Reading a minibinder's interface with an Asp23/Gls24 protein

An arginine projects from a helix beside a beta strand on our target, an Asp23/Gls24 family envelope stress response protein from Actinomycetes. An 86-residue minibinder is designed to meet this surface. All structures and binding effects here are computed estimates, untested by experiment.

Target sequence: MPAGPDPEDDVGAEPEVADVVAAAVLAVPGVHDLHAGVAGEVATYLPGRRVNGIRMREPGCSIHVVLDWGTPVLDTTDAVRAAVRPYVSGPIDVTVEDILPPGSTGSAPAAL

Starting binder: NYYDKNRPSLIVKDVDEKTGEITTVYLRFPTRDEDELRESIISFFKQFGVKKLDIADEVLNGLLEEGRVIFLVIKEGDETVFRRIN

In silico complex, binder last:
């Protein structure tokens, strides 16, 4: 019966909570990347993949990041928590695993 | 597994008493010069509003002797206090 666009082809129209949280964290100025912990132990496991640096609890979550050099650390962890708050009920714990040395920030990916 | 006595680490943990939320910050120092280490420690603690430098000496000695210094942030009245827990 369907002849037009098939909405079911858009599997990503309903992202997992961990994906939304990770995107929110990475959008915070001063956050360089998510970090899976020293032993790779911090992640959310999804079908066929994982989201590093986000461990969902019920309730709450743990977020592990690397910050850019020169980032005001406490302001940035506050901003991470605030950015994630709309998507998570309960405590949001934030761990800064490392701060990158100068010159490691601001690279843009090559586009076309 | 990557413990290295030549790479001192300062860890600060803060627990929000109202929410129970935890912030943990790792500051990892390259192996080096005592004066640079002291300067980095002072700069880091300024972010927490620390104006007295007594904590810098305690941290430096702990990093040199043990390689790791871990503080818990404690609110006592209107004052913020760092309590070493290792």
């Amino acid at each position: 019966m369907p002849a037009g666009p098939d909405p079911e082809d858009d599997v990503g129209a309903e992202p997992e909570v961990a994906d939304v949280v990770a995107a929110a964290v990475l959008a915070v100025p001063g956050v360089h990347d998510l970090h899976a912990g020293v032993a790779g132990e911090v992640a959310t496991y999804l079908p066929g993949r994982r989201v590093n640096g986000i461990r969902m609890r019920e309730p709450g979550c743990s977020i592990h990041v690397v910050l850019d050099w020169g980032t005001p650390v406490l302001d940035t962890t506050d901003a991470v928590r605030a950015a994630v708050r709309p998507y998570v009920s309960g405590p949001i714990d934030v761990t800064v695993e490392d701060i990158l040395p100068p010159g490691s920030t601001g690279s843009a990916p090559a586009a076309l | 597994n990557y413990y290295d006595k030549n790479r001192p680490s300062l860890i600060v943990k803060d627990v929000d008493e109202k929410t129970g939320e935890i912030t943990t910050v790792y500051l990892r120092f390259p192996t080096r010069d005592e004066d640079e280490l002291r300067e980095s420690i002072i700069s880091f603690f300024k972010q927490f509003g620390v104006k007295k430098l007594d904590i810098a000496d305690e941290v430096l000695n702990g990093l040199l002797e043990e390689g790791r210094v871990i503080f818990l942030v404690i609110k006592e009245g209107d004052e913020t206090v760092f309590r070493r827990i290792n």

That arginine is Arg81, and it meets binder residues Glu21, Ile22 and Thr23. They belong to the binder's second strand, which pairs with the target's backbone at Val94 and Val96. The binder's first helix adds Gln47 and Phe48, against target Val73 and Leu74. Each variant is built on and compared with the incumbent, the best design so far.

Q: F44Y in the binder's first helix and K75R in its third strand replace residues with no steady target contact. True or false: together they are predicted to favor binding.

A: True, and both are carried forward. Tyr44 packs against target Ile99, Arg75 grazes target Leu74, and binder Gln47 gains contacts with target Trp69 and Gly70. A better seated helix may be the reason, though neither mutation can be credited alone.

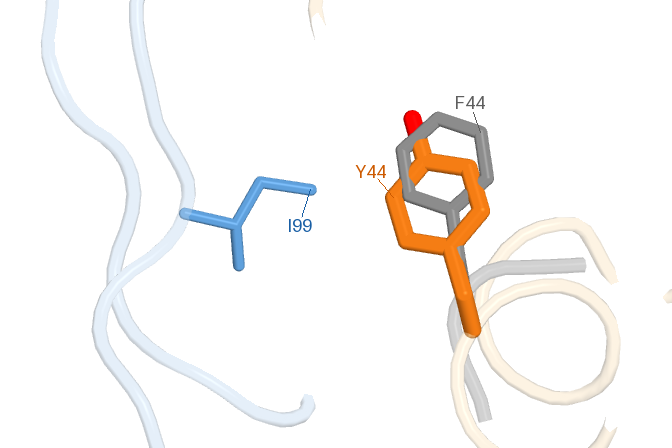
F44Y beside target Ile99, with the old binder laid onto the new pose, the old side chain gray, the new one orange and the target blue. In every panel, a dashed line is a polar contact in that particular model; the text follows the consensus of the predictions, so the two can differ.

Q: In the second strand, Thr23 packs against target Thr77 and hydrogen bonds to Arg81, while Thr24 pairs with the target's backbone. How does the T23F and T24S variant stack up against the incumbent?

A: Far behind in predicted binding. Ser24 keeps the pairing and Phe23 reaches target Val73, Leu74 and Thr77, but the bond to Arg81 disappears and the binder shifts. The ring may be too bulky here.

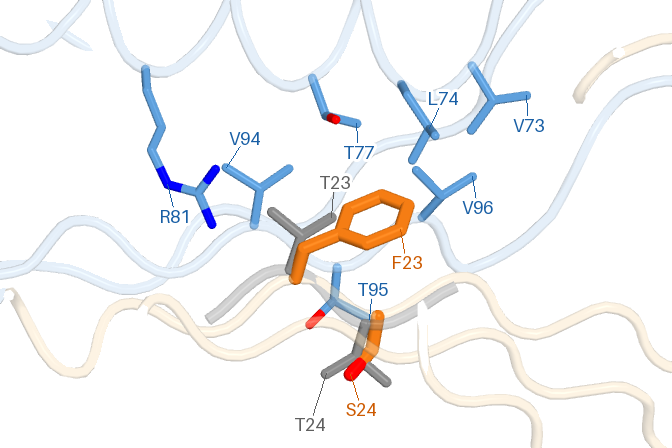
T23F and T24S near target Thr77, Arg81, Val94 and Val96.

Q: T24V alters that same pairing residue, and Q47F replaces the glutamine that rests on target Trp69 and hydrogen bonds to Gly70's backbone. What do they do to binding?

A: They are predicted to impair it severely. The binder cannot be placed reliably, so there are no contacts to explain why.

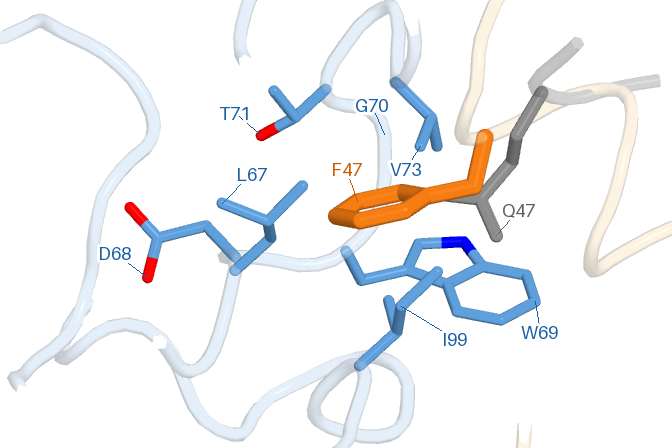
Q47F laid onto the earlier pose, near target Trp69, Gly70 and Val73.

Q: Binder Glu21 forms salt bridges with target Arg81 and Arg85, packs against Pro91 and hydrogen bonds to Ile92's backbone. Weaker or stronger: the binder with E21L?

A: Much weaker, by prediction. Leucine still packs against target Arg81 and Pro91, but has neither charge nor a side-chain hydrogen bond acceptor. Losing those polar links probably accounts for the drop, which a new salt bridge from binder Arg75 to target Asp78 does not offset.

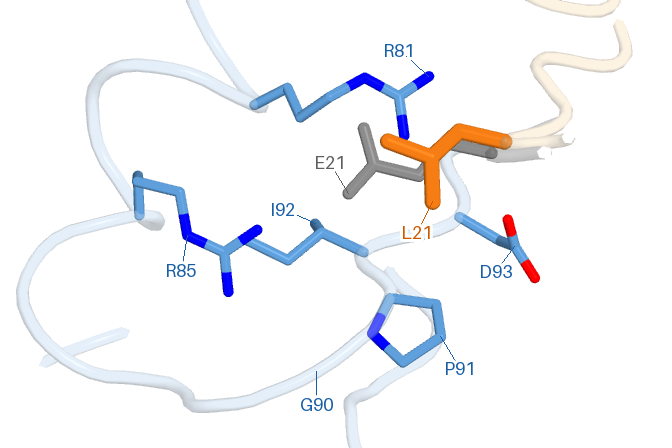
E21L among target Arg81, Arg85, Pro91 and Ile92.

Q: Binder Phe48 lies against target Val73 and Leu74, while Thr80, in the binder's fourth strand, has no steady contact. Do F48W and T80W tighten or loosen the modelled complex?

A: They loosen it. Trp80 reaches target Leu74, but Trp48 holds no steady contact and binder Gln47 loses its bond to target Gly70. The larger ring at 48 may unsettle the helix.

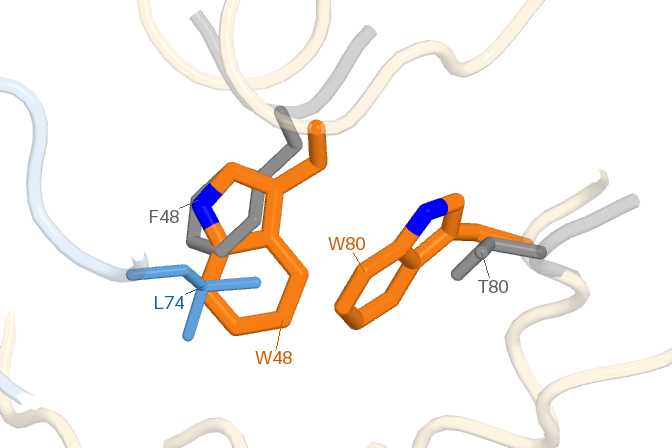
F48W and T80W around target Leu74, with the old binder laid onto the new pose.

Q: Tyr26, in the binder's second strand, packs against target Thr95 and Glu97, and binder Gln47 meets target Trp69 and Gly70. Is the Y26E and Q47E variant worse at binding than the incumbent?

A: Yes, it is predicted to be worse. Both positions keep their hydrogen bonds to the target's backbone but lose their packing. Glu26 also brings negative charge close to target Glu97, probably adding repulsion.

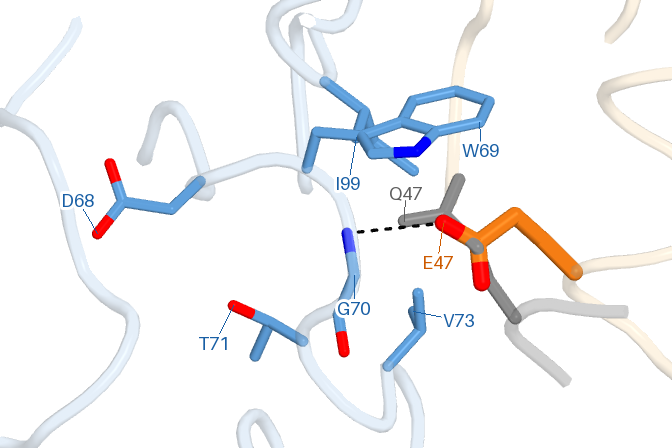
Q47E beside target Asp68, Trp69 and Gly70.

Q: Q47H and F48V change the helix residues covering target Trp69, Gly70, Val73 and Leu74. True or false: they would favor binding.

A: False; predicted binding is about the same, and the incumbent stays. His47 packs against target Trp69 and Gly70 and keeps the hydrogen bond, while Val48 only brushes target Val73. Gains and losses may cancel.

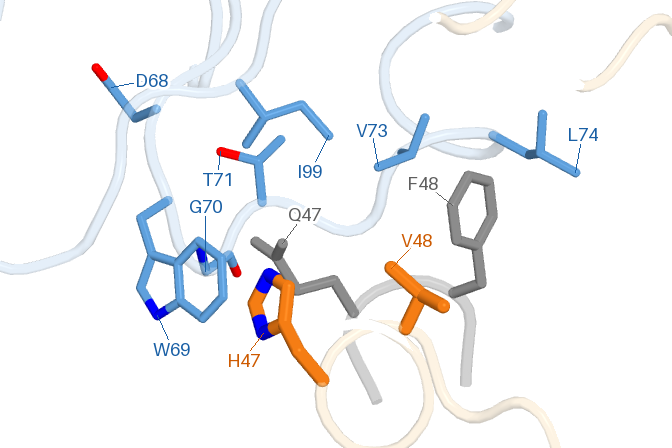
Q47H and F48V near target Trp69, Gly70, Val73 and Leu74.

Q: Binder Thr24 and Tyr26 both pair with the target strand, and the tyrosine also covers target Thr95 and Glu97. Where does the T24G and Y26R variant stand against the incumbent?

A: Far behind in the prediction, with no trustworthy bound arrangement. Glycine's flexibility could weaken the strand, but no contacts are available to support that idea.

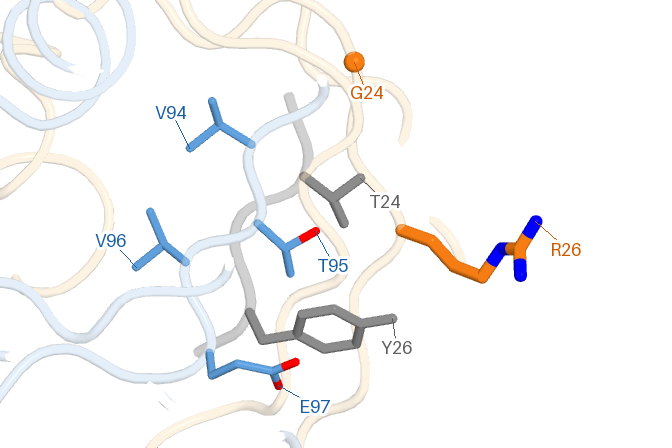
T24G and Y26R laid onto the earlier pose, along target Val94 to Glu97.

Q: Now Y26R replaces that tyrosine alongside Y2L, at a binder loop position with no steady target contact. What does this pair do to binding?

A: It impairs predicted binding. Leu2 stays out of contact, and Arg26 forms a salt bridge with target Glu97 but gives up Thr95. Since glutamate here also loses Thr95, the ring's broad packing seems worth more than a matching charge.

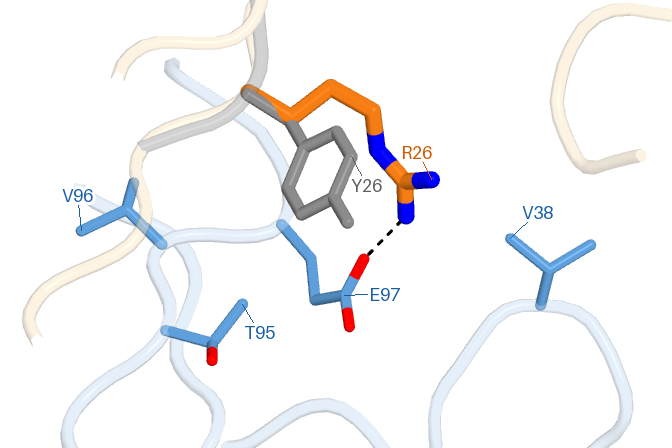
Y26R beside target Thr95, Val96 and Glu97.

Q: Binder Glu21 bridges target Arg81 and Arg85, and binder Thr23 touches target Thr77 and Arg81. Weaker or stronger: the binder with E21R and T23V?

A: Much weaker is the prediction, and no reliable complex emerges. Plausibly the target's arginines repel Arg21, while valine lacks the hydroxyl that threonine offers for hydrogen bonding.

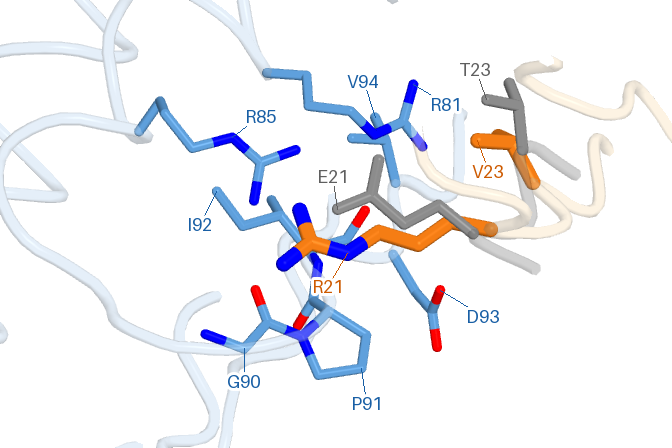
E21R and T23V laid onto the earlier pose, near target Arg81 and Arg85.

Q: Q47M alone replaces the glutamine that touches target Trp69 and bonds to Gly70. Does it tighten or loosen the modelled complex?

A: It tightens it, and this variant becomes the incumbent. Met47 packs against target Trp69, Gly70 and Ile99, and its backbone hydrogen bonds to that of target Val73. A flexible, nonpolar chain apparently fits well enough to outweigh the lost bond to Gly70.

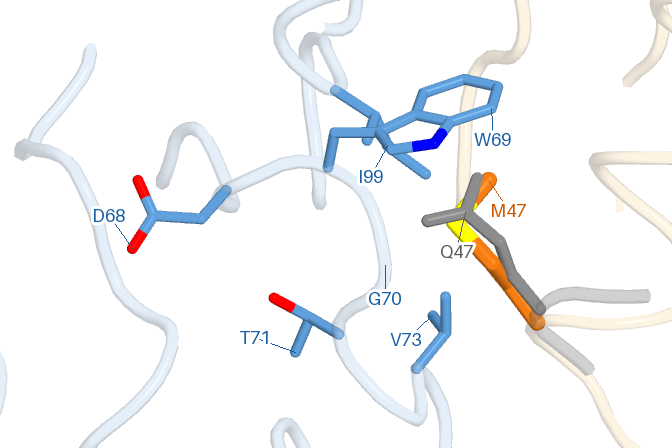
Q47M among target Trp69, Gly70, Val73 and Ile99.

Q: Binder Ile22 uses its backbone to bond with target Arg81, Asp93 and Val94, while binder Phe48 covers target Val73 and Leu74. Does the I22Y and F48Q variant bind worse than the incumbent?

A: Yes, it is expected to. Tyr22 keeps those bonds and adds packing against target Asp93, but Gln48 only skims the target, and binder Met47 loses its backbone bond. Poorer nonpolar packing at the helix is a likely cause.

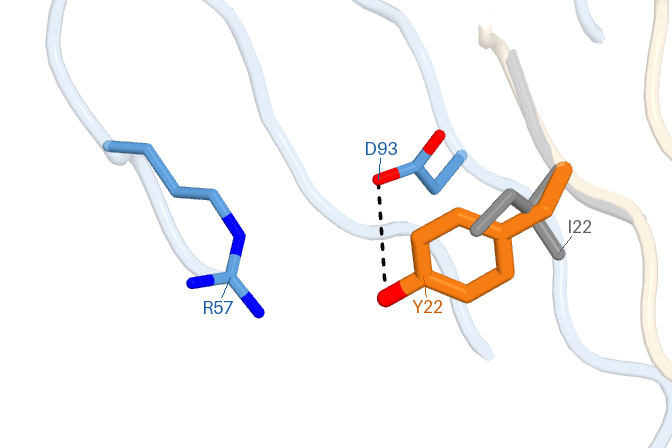
I22Y near target Arg57 and Asp93.

Q: Val25, in the binder's second strand, sits against target Val73 and Val96. True or false: V25L would favor binding.

A: False; it is predicted to disfavor binding. Leu25 keeps both partners, but the binder's Phe48 and its own Val73 lose contact with target Leu74. The extra carbon may wedge the neighboring surfaces apart.

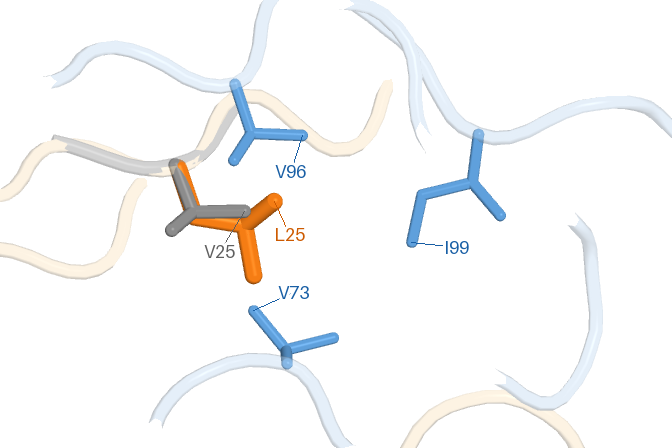
V25L beside target Val73, Val96 and Ile99.

Q: Neither Ser40 in the binder's first helix nor Phe71 in its third strand steadily touches the target. How does the S40Y and F71L variant compare with the incumbent?

A: It comes out ahead in predicted binding, and both mutations are kept. Tyr40 packs against target Trp69, although binder Tyr44 lets go of target Ile99. Leu71 makes no steady contact, so the new packing is a plausible reason, but the two effects are not separated.

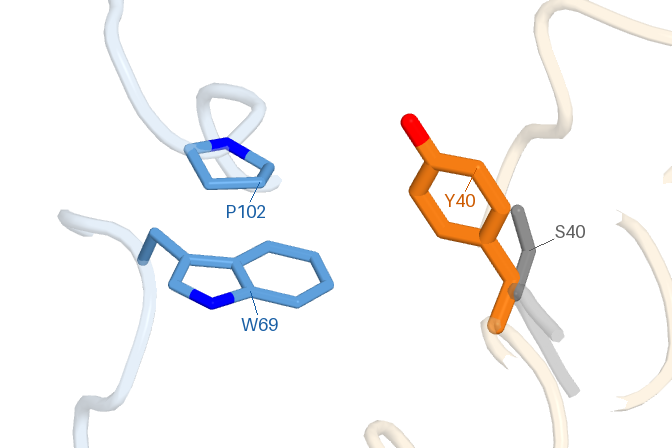
S40Y near target Trp69 and Pro102.

Q: I22R replaces the isoleucine whose backbone bonds to target Arg81, Asp93 and Val94, and F48R replaces the ring on target Val73 and Leu74. What happens to binding?

A: It is impaired in the model. Arg22 keeps the backbone bonds, but Arg48 hardly reaches target Leu74. The binder shifts, and its Ser43 and Tyr44 leave target Trp69. A charge at 48 probably suits the nonpolar patch poorly.

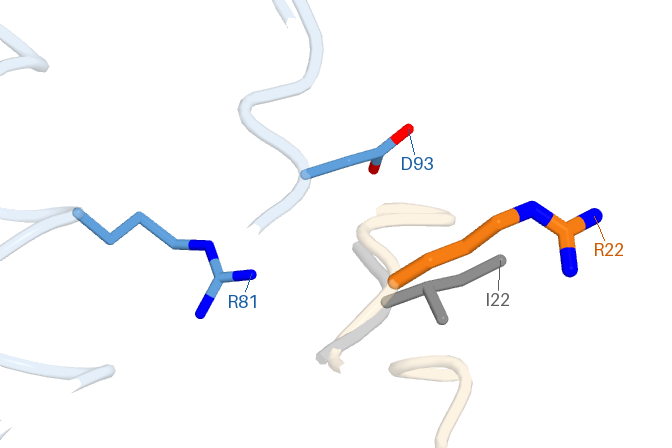
I22R beside target Arg81 and Asp93.

Q: Binder Tyr40 rests on target Trp69, while Ala56, in the binder's second helix, has no steady contact. Weaker or stronger: the binder with Y40L and A56V?

A: Neither; predicted binding is roughly level, and the incumbent stays. Leu40 also packs against target Trp69 and Val56 remains out of contact, suggesting that position 40 need not be aromatic.

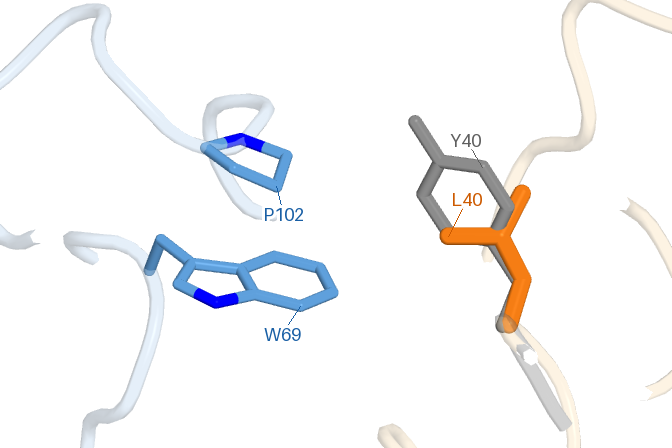
Y40L near target Trp69 and Pro102.

The best design overall carries S40Y, F44Y, Q47M, F71L and K75R, and is predicted to bind far better than the starting binder.

Final binder: NYYDKNRPSLIVKDVDEKTGEITTVYLRFPTRDEDELREYIISYFKMFGVKKLDIADEVLNGLLEEGRVILLVIREGDETVFRRIN

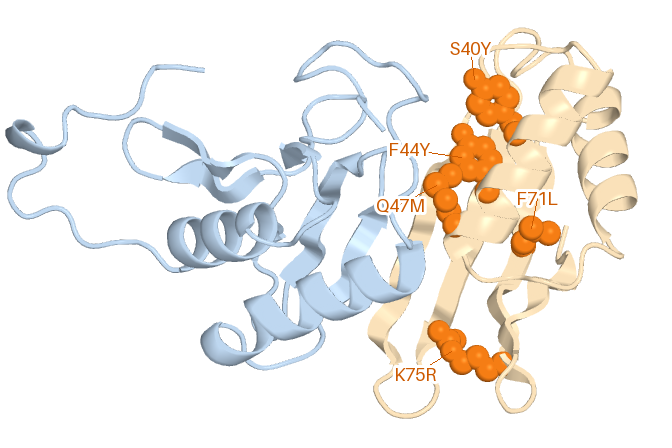
The final complex, with the target pale blue, the binder pale orange and side chains that differ from the start as orange spheres.

The predictions favor a binder strand that pairs with target Val94 and Val96 through the backbone of positions 22, 24 and 26. Along it they favor glutamate at 21 facing target Arg81 and Arg85, compact valine at 25, and tyrosine at 26 over target Thr95 and Glu97. Threonines at 23 and 24 look worth keeping, though they change only in paired mutations.

On the binder's first helix, the predictions favor packing around target Trp69, with tyrosine or leucine at 40, tyrosine at 44 and flexible methionine at 47. Phenylalanine at 48 covers target Val73 and Leu74, although valine is tolerated alongside histidine at 47. They argue against removing the negative charge at 21 or lengthening 25 to leucine and, less certainly, against a bulky ring at 23, either charge at 26, and tryptophan, glutamine or arginine at 48.